Designing a minibinder for a Uliginosibacterium DUF2195 protein

The binder covers a patch of the DUF2195 domain-containing protein from Uliginosibacterium where a short helix, stretches of strand and their neighboring loops come together. The surface mixes hydrophobic side chains with small polar ones and a positively charged arginine.

The target sequence is: MPMPARSLIKTVTLALLLPGMAMAAPQLRLHNALAKCVSIEMTPPQSRHQQLILEADFRIKQATAACGCTSMRVAWHSELAGETLSQERFSLSGNTHKRLVLGATDRTQGLRELNLHFSCAAE

The starting design, a helical minibinder of 64 residues, is: DPEQRRTARELGLSLGEYRRLFRRFMRRQERLNPDVPLEDPEVRRAFERMGAANFAYLYRKAQQ

This is the structural model for those sequences.
Amino acid sequence: MPMPARSLIKTVTLALLLPGMAMAAPQLRLHNALAKCVSIEMTPPQSRHQQLILEADFRIKQATAACGCTSMRVAWHSELAGETLSQERFSLSGNTHKRLVLGATDRTQGLRELNLHFSCAAE
Amino acid sequence: DPEQRRTARELGLSLGEYRRLFRRFMRRQERLNPDVPLEDPEVRRAFERMGAANFAYLYRKAQQ
């Protein structure tokens, strides 16, 4: 019986299965609802004492009332997959530098996006 | 104060009306912002400048 012509080349299954999530810091995404009134310049996030931290400079371009605020109070919150990790309300009456504690580093592991939201504070 | 007089005129207010309304607005802002260190004169000036800008905008909008 003739031997069937065998493919000596095994079909390479191109499995582009990405390895598990990389051990990079989460990608930070800024959502500035007050962008017409306030610009925000931030450092890259850094881990210190198991907290994810960044430095932010808030620069006032115009009155926050022009963006729909009823006061000088503003707020930020950090969010991962719909869960708020950290938040703060503060008064923005001049150009301001703040250190933001975004949440515990172990809560931010993987390739997930860490969202930072900036807005008027609710009354 | 020439700046207050100018602002009052732009809003269609007498200087006295402007000062009364602005002071009422600023007392509310101080209550809403108890963590602002208003004992520092530079901080107070910035707070009042931002307050004046916010008041003028909100007043104009309320007239529409």
């Amino acid at each position: 019986m003739p031997m069937p012509a065998r493919s000596l080349i095994k079909t390479v299954t191109l499995a582009l299965l990405l390895p598990g999530m990389a051990m990079a810091a989460p990608q930070l995404r800024l959502h500035n609802a007050l962008a017409k009134c306030v610009s925000i310049e931030m450092t890259p996030p850094q881990s210190r004492h198991q907290q994810l931290i960044l430095e932010a400079d808030f620069r006032i371009k115009q009155a926050t009332a022009a963006c729909g605020c009823t006061s000088m109070r503003v707020a930020w919150h950090s969010e991962l997959a719909g869960e708020t990790l950290s938040q703060e309300r503060f008064s923005l009456s001049g150009n301001t530098h703040k250190r933001l504690v975004l949440g515990a580093t172990d809560r931010t592991q993987g390739l997930r996006e860490l969202n930072l939201h900036f807005s008027c504070a609710a009354e | 104060d020439p700046e207050q007089r100018r602002t009052a005129r732009e809003l269609g207010l007498s200087l006295g009306e402007y000062r009364r309304l602005f002071r009422r607005f600023m007392r509310r802002q101080e209550r809403l912002n108890p963590d602002v260190p208003l004992e520092d004169p530079e901080v107070r000036r910035a707070f009042e400048r931002m307050g004046a800008a916010n008041f003028a905008y909100l007043y104009r909008k309320a007239q529409q």

The binder's third helix lies across the target's Thr64, Ala65, Met72 and Ser93, while its second helix and the following loop reach Ser71, Met72, Arg73 and Ser91. Each round tests a mutation against the baseline, the best design up to that point. All structures and binding effects here are computed, and only experiments could confirm them.

Problem: Does F47V send predicted binding up, down, or leave it flat?

Solution: Down. Phe47, in the binder's third helix, rests against the target's Met72 and Ser93. Valine reaches only Met72, and other contacts slip, including that of the binder's Met50 with the target's Thr64. Although the binder's Asn54 gains a hydrogen bond to the Thr64 backbone, valine probably leaves too much of the ring's space empty.

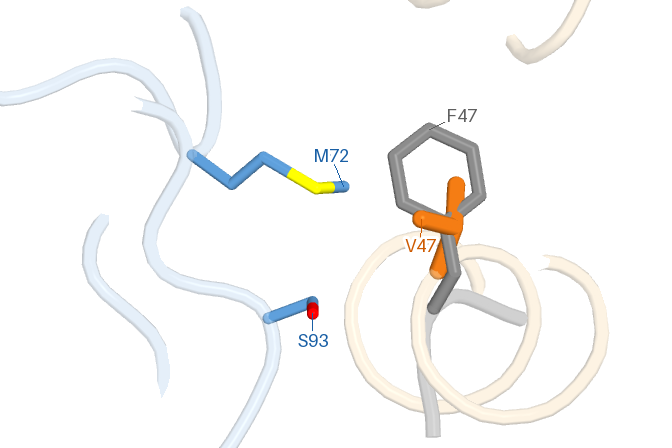
F47V is shown beside the target's Met72 and Ser93, with the old side chain in gray, the new one in orange and target residues in blue. Only one of the repeated predictions is pictured each time, with dashes for its possible hydrogen bonds; only those that persist from model to model count as bonds in the text.

Problem: Does R6A undermine the baseline's predicted binding?

Solution: No, it keeps pace. Position 6 lies in the binder's first helix, and neither arginine nor alanine makes lasting contact with the target. The long, charged side chain appears dispensable here.

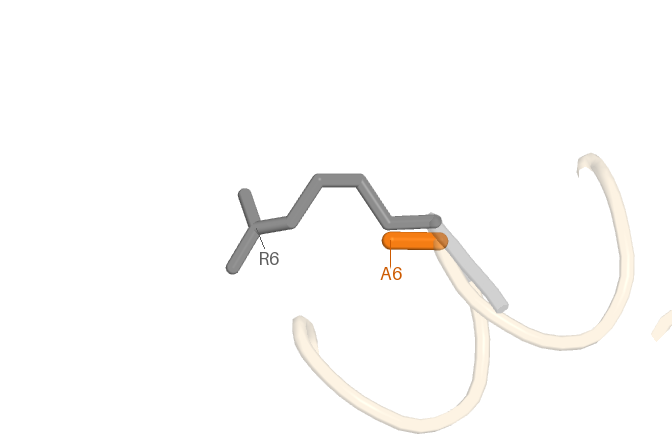
R6A is shown with no target residue close enough to draw.

Problem: What is the verdict on F47M: tighter, looser, or the same predicted binding?

Solution: Looser. Methionine touches the target's Met72 and Ser93 just as phenylalanine does. Nearby, the binder's Met50 leaves the target's Ala63, and the binder's Asn54 gains a hydrogen bond to the target's Thr64 backbone. With valine also falling short, the site may prefer a flat, rigid ring to hydrophobic bulk alone.

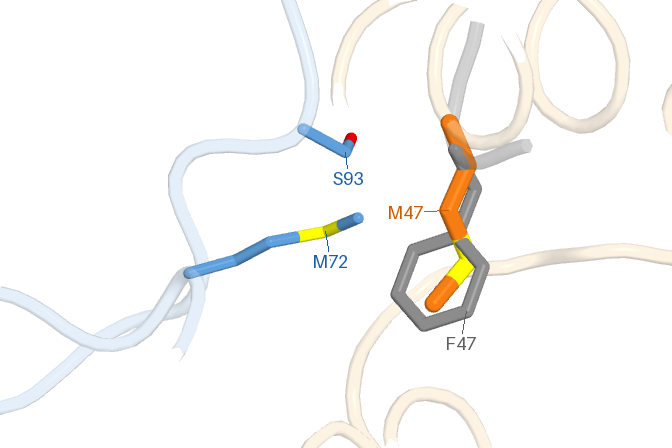
F47M is shown beside the target's Met72 and Ser93.

Problem: Imagine a binder that differs from the baseline only by R28I. How does its predicted affinity compare?

Solution: It is far lower. Arg28, in the binder's second helix, only grazes the target's Thr70 and Glu123, yet with isoleucine no reliable bound arrangement emerges. Such light contact does not explain the drop. Perhaps this position needs a long polar side chain, or the helix tolerates a branched, hydrophobic one poorly.

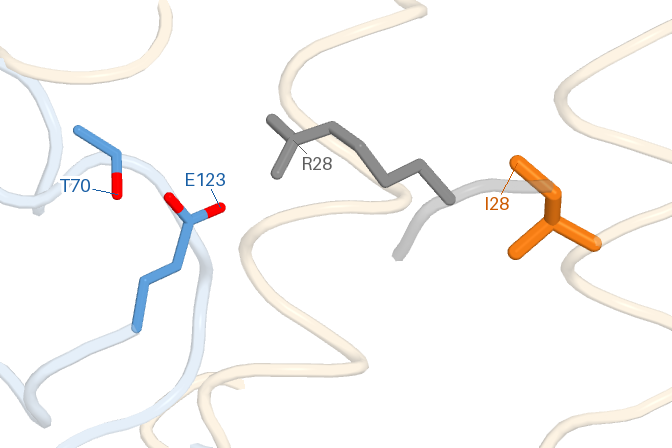
R28I is laid onto the earlier design's pose, near the target's Thr70 and Glu123.

Problem: If we swap in N33W, is the binder expected to hold the target any differently?

Solution: Yes, its predicted hold weakens sharply. Asn33, in the loop after the binder's second helix, lies against the target's Arg73 and Ser91 and hydrogen bonds to the serine. The tryptophan variant cannot be placed on the target with confidence. Its large ring system is probably a poor fit for this polar spot.

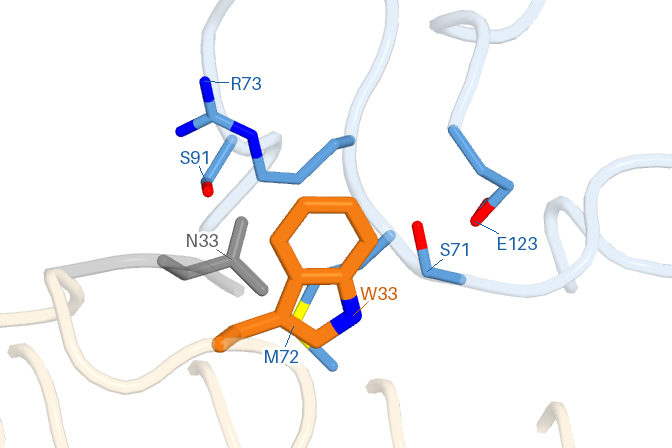
N33W is shown with the target's Ser71, Met72, Arg73, Ser91 and Glu123.

Problem: For predicted binding, is M50H an improvement or a regression?

Solution: Neither; it performs on par. Met50, in the binder's third helix, nestles among the target's Ile60, Ala63, Thr64, Met72 and Ser93. Histidine gives up packing against Ala63 and Ser93, but hydrogen bonds to the Thr64 side chain and the backbones of Thr64 and Leu92. A backbone hydrogen bond also forms between the binder's Phe47 and the target's Ser93. The polar gains seem to offset the lost packing.

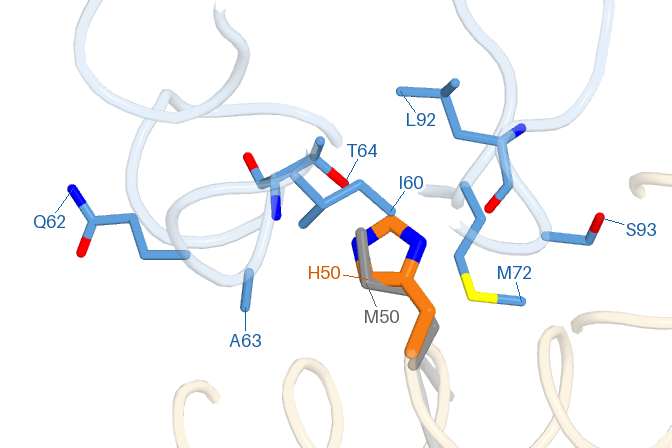
M50H is shown among target residues including Ile60, Thr64, Met72, Leu92 and Ser93.

Problem: With M26L, is computed binding up, down, or flat?

Solution: Flat. Met26, in the binder's second helix, just brushes the target's Met72, and leucine makes no persistent contact. That glancing touch apparently contributes little, and the side chain remains hydrophobic and similar in size.

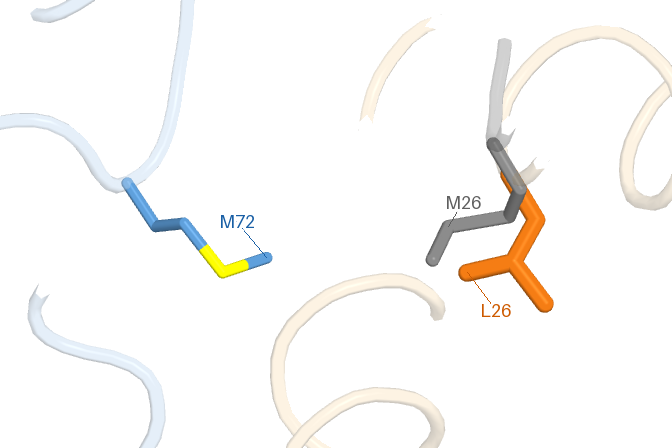
M26L is shown near the target's Met72.

Problem: Does G51P undermine what the baseline does well in the predictions?

Solution: Yes, severely. Gly51 sits within the binder's third helix, in faint contact with the target's Met72. With proline, the modelled complex has no dependable arrangement. Proline lacks the backbone hydrogen that a helix needs, so it likely distorts the segment carrying much of the interface, and its ring may also crowd Met72.

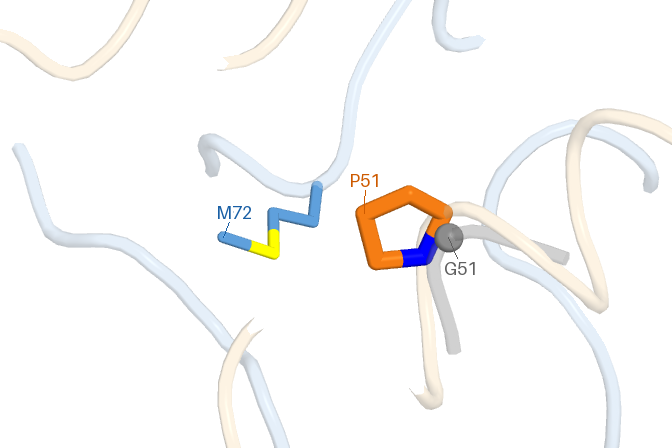
G51P is shown near the target's Met72.

Problem: Is binding with Q29Y predicted to be tighter, looser, or the same?

Solution: Looser. Gln29, in the binder's second helix, lies against the target's Ser71 and Met72 and hydrogen bonds to the Met72 backbone. Tyrosine keeps the packing but loses the bond. The binder's Asn33 then takes up contact with Met72, including its backbone, and abandons the target's Arg73 and Ser91. The bulkier ring may be pulling the neighboring loop out of place.

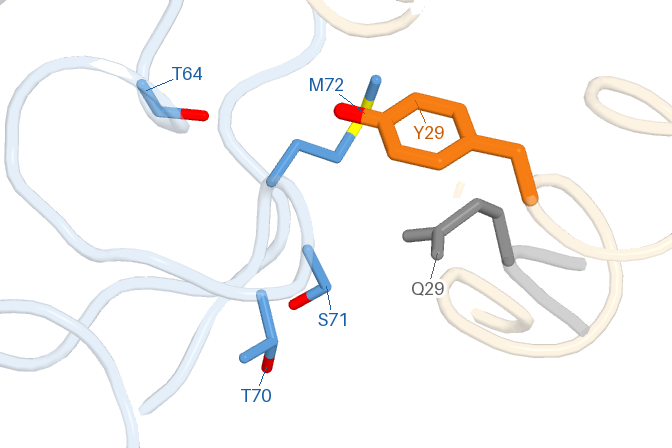
Q29Y is shown with the target's Thr64, Thr70, Ser71 and Met72.

Problem: Suppose L58V is the only difference from the baseline. How does the expected affinity compare?

Solution: It is lower. Leu58, toward the end of the binder's third helix, covers the target's Ala65, which valine scarcely reaches. Alanine offers only a methyl group, so the binder probably has to supply both the reach and the hydrophobic surface.

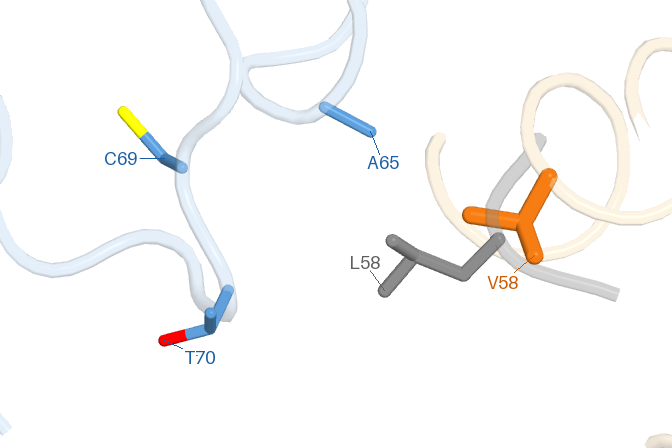
L58V is shown with the target's Ala65, Cys69 and Thr70.

Problem: Does swapping in F47H change the binder's predicted hold?

Solution: Not really; it is much as before. Histidine keeps phenylalanine's contacts with the target's Met72 and Ser93 and adds a hydrogen bond to Ser93. Meanwhile, the binder's Asn33 loses its hydrogen bond to the target's Ser91, and the binder's Asp35 loses its salt bridge to the target's Arg73. Since histidine holds level where valine and methionine do not, an aromatic ring looks like the useful feature.

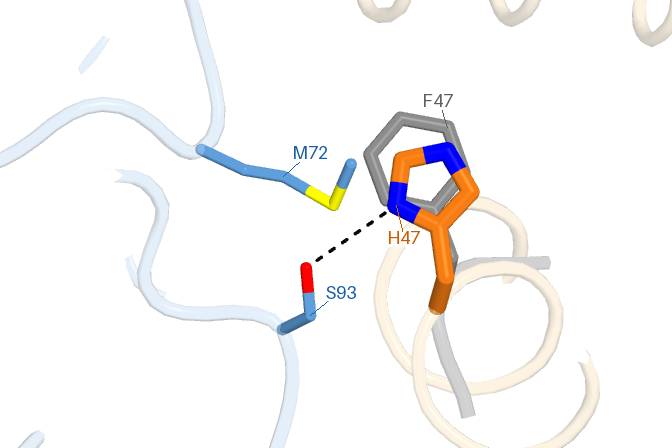
F47H is shown beside the target's Met72 and Ser93.

Problem: Is L58E a predicted improvement or regression relative to the baseline?

Solution: A regression. Glutamate still lies against the target's Ala65, and the binder's Asn54 gains a hydrogen bond to the target's Thr64 backbone. However, a methyl group offers nothing to a negative charge. Taken with the valine result, this suggests that position 58 needs length and hydrophobic character together.

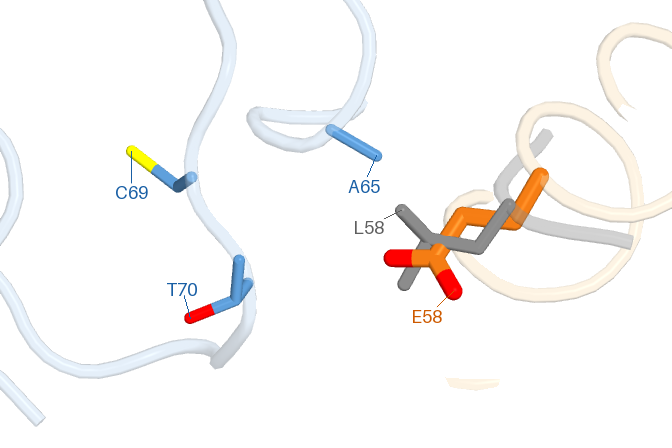
L58E is shown with the target's Ala65, Cys69 and Thr70.

Problem: Up, down, or flat: what does R28K do to predicted binding?

Solution: Flat. Lysine loses arginine's faint contact with the target's Thr70 and Glu123 at no evident cost. Unlike isoleucine, it stays long, flexible and positively charged, so that character probably matters more than any direct contact.

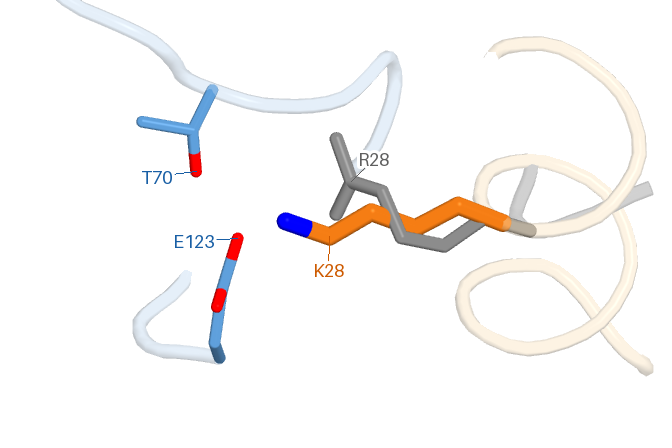
R28K is shown near the target's Thr70 and Glu123.

Problem: Does N54P undercut the baseline's modelled binding?

Solution: Yes, by a wide margin. Asn54, in the binder's third helix, rests on the target's Ala65 and hydrogen bonds to its backbone and to Thr64. The proline variant finds no convincing position on the target. Proline cannot form those side-chain bonds and probably bends the helix too, and this round cannot separate the two effects.

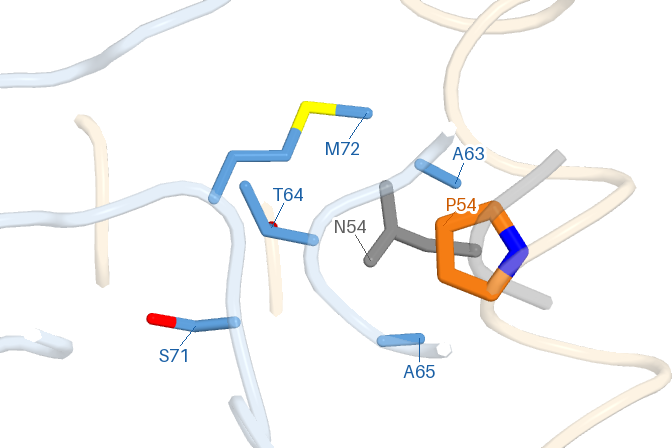
N54P is shown with the target's Ala63, Thr64, Ala65, Ser71 and Met72.

Problem: What is the predicted verdict on N33L: tighter, looser, or the same?

Solution: Looser. Leucine stays against the target's Arg73 and picks up Met72, but loses all of asparagine's contact with Ser91, including the hydrogen bond. The binder's Asn54 gains a bond to the target's Thr64 backbone, without rescuing the result. Alongside the tryptophan variant, this points to a small polar side chain at position 33.

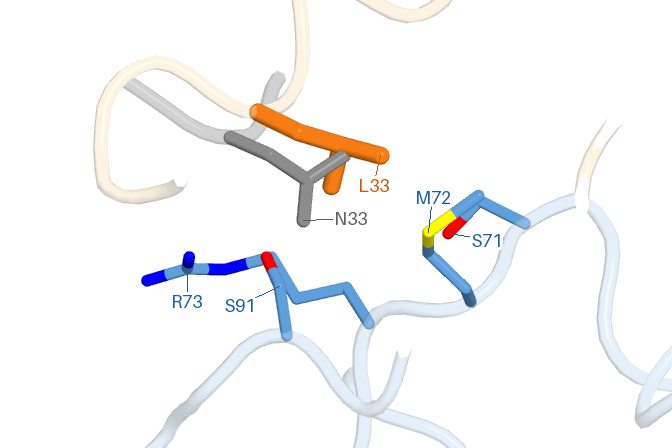
N33L is shown with the target's Ser71, Met72, Arg73 and Ser91.

Problem: Picture the baseline with just F22L added. How does its predicted affinity compare?

Solution: It is far higher, and this variant becomes the baseline. Neither phenylalanine nor leucine at this position in the binder's second helix keeps contact with the target. Elsewhere, the binder's Asn33 settles against the target's Met72, and its Leu58 reaches the target's Thr70. The binder's Gln29 and Met50 lose packing against the target's Met72 and Thr64, respectively. These trades do not readily explain so large a gain, but a smaller side chain may let the binder's helices sit together more favorably.

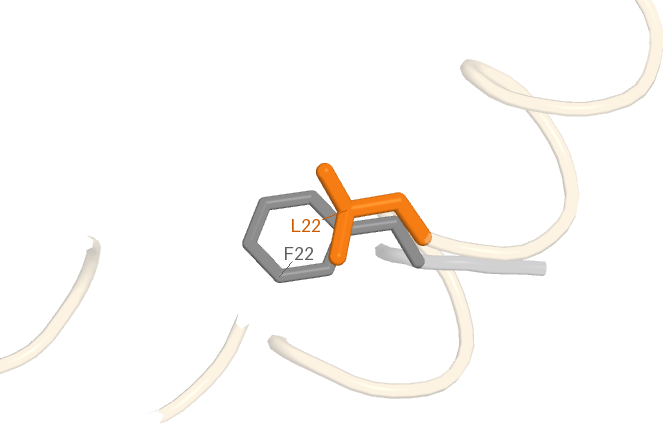
F22L is shown with no target residue close enough to draw.

Problem: If A53L is swapped into the baseline, which now carries F22L, does the predicted hold change?

Solution: Yes, it weakens. Ala53, in the binder's third helix, only skims the target's Ala63, and leucine does no more. The contacts leave the decline unexplained, though the extra bulk may be awkward to accommodate at the rim of the interface.

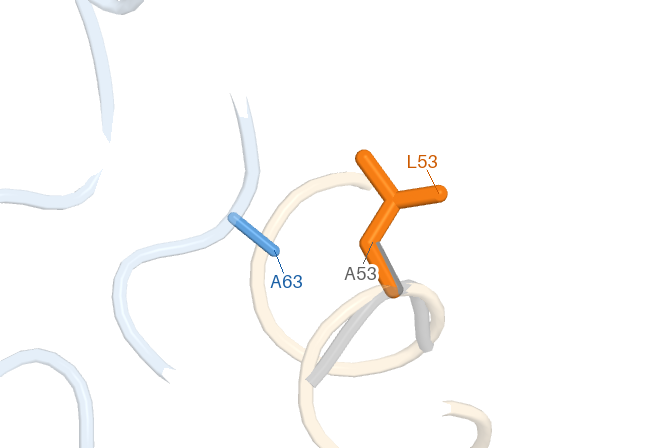
A53L is shown near the target's Ala63.

Problem: With F22L in place, is F47M an improvement or a regression in predicted binding?

Solution: A large regression. Methionine again preserves phenylalanine's contacts with the target's Met72 and Ser93, so no lost contact accounts for the drop. A penalty on both baselines strengthens the inference that this site favors a ring over a flexible chain.

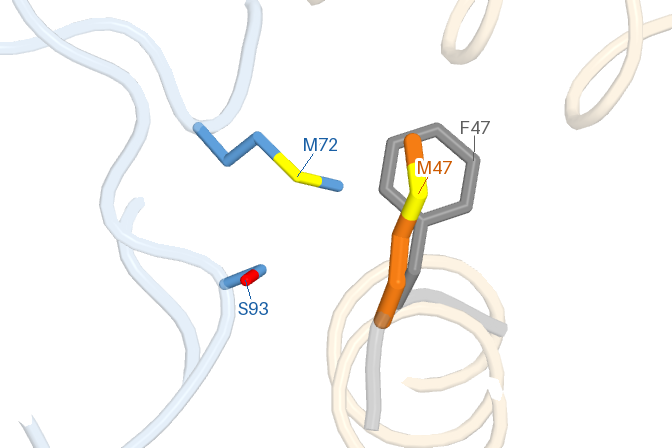
F47M is shown beside the target's Met72 and Ser93.

Problem: Does V43A move predicted binding up, down, or not at all?

Solution: Up, and the mutation joins F22L in the baseline. Position 43 lies early in the binder's third helix, and neither side chain stays in touch with the target. However, the binder's Asp35 now lies against the target's Ser91, and the binder's Met50 regains the target's Thr64. Alanine suits helices better than valine does, and its smaller size may help the adjoining loop settle.

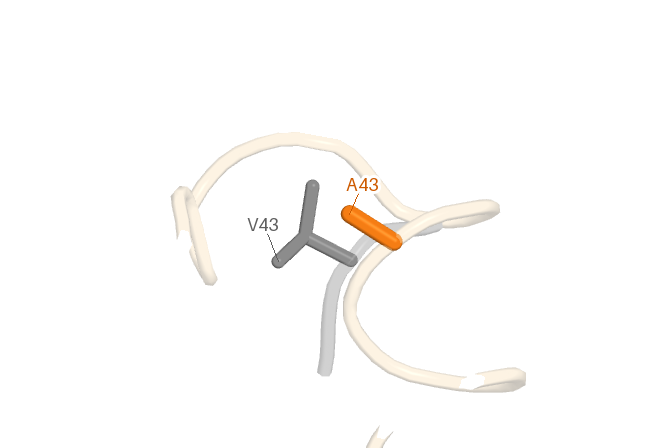
V43A is shown with no target residue close enough to draw.

The best design overall is F22L/V43A, which has a confidently modelled interface and is predicted to bind far better than the start.

Its sequence is: DPEQRRTARELGLSLGEYRRLLRRFMRRQERLNPDVPLEDPEARRAFERMGAANFAYLYRKAQQ

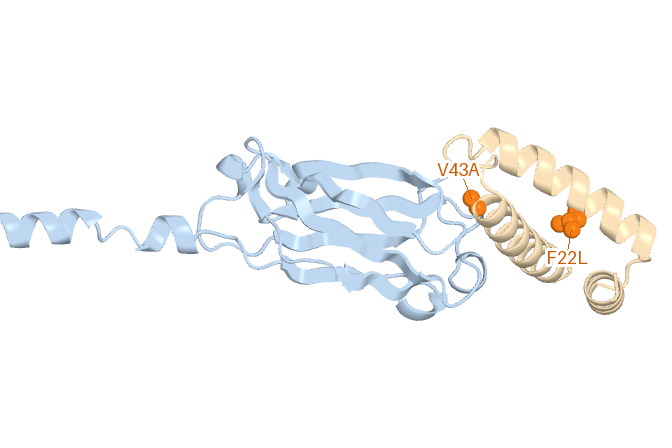
The whole final complex is shown with the target in pale blue, the binder in pale orange and the side chains changed by F22L/V43A as orange spheres.

For this target, the predictions favor an unbroken third helix carrying mostly hydrophobic contacts. The binder's position 47 does best with an aromatic ring, phenylalanine or histidine, against the target's Met72 and Ser93. Position 50 suits methionine among the target's Ile60, Ala63, Thr64, Met72 and Ser93, though histidine does as well on the starting design. Position 54 supplies asparagine's hydrogen bonds to the target's Thr64 and Ala65, and position 58 favors leucine's hydrophobic reach toward Ala65 and Thr70. The binder's Tyr57 covers the target's Ala65 and Ala66, but is never varied.

In the binder's loop, the predictions favor small polar side chains. Asn33 and the untested Asp35 both hydrogen bond to the target's Ser91, and Asp35 forms a salt bridge with the target's Arg73. Away from direct contact, they favor the smaller Leu22 and Ala43 in the binder, and a long, positively charged residue at position 28.

The computed results argue against proline at binder positions 51 and 54, tryptophan or leucine at 33, valine or methionine at 47, valine or glutamate at 58, isoleucine at 28, tyrosine at 29 and leucine at 53. Both retained mutations lie outside the contact surface, which suggests that how the binder holds its interface residues deserves as much attention as the residues themselves.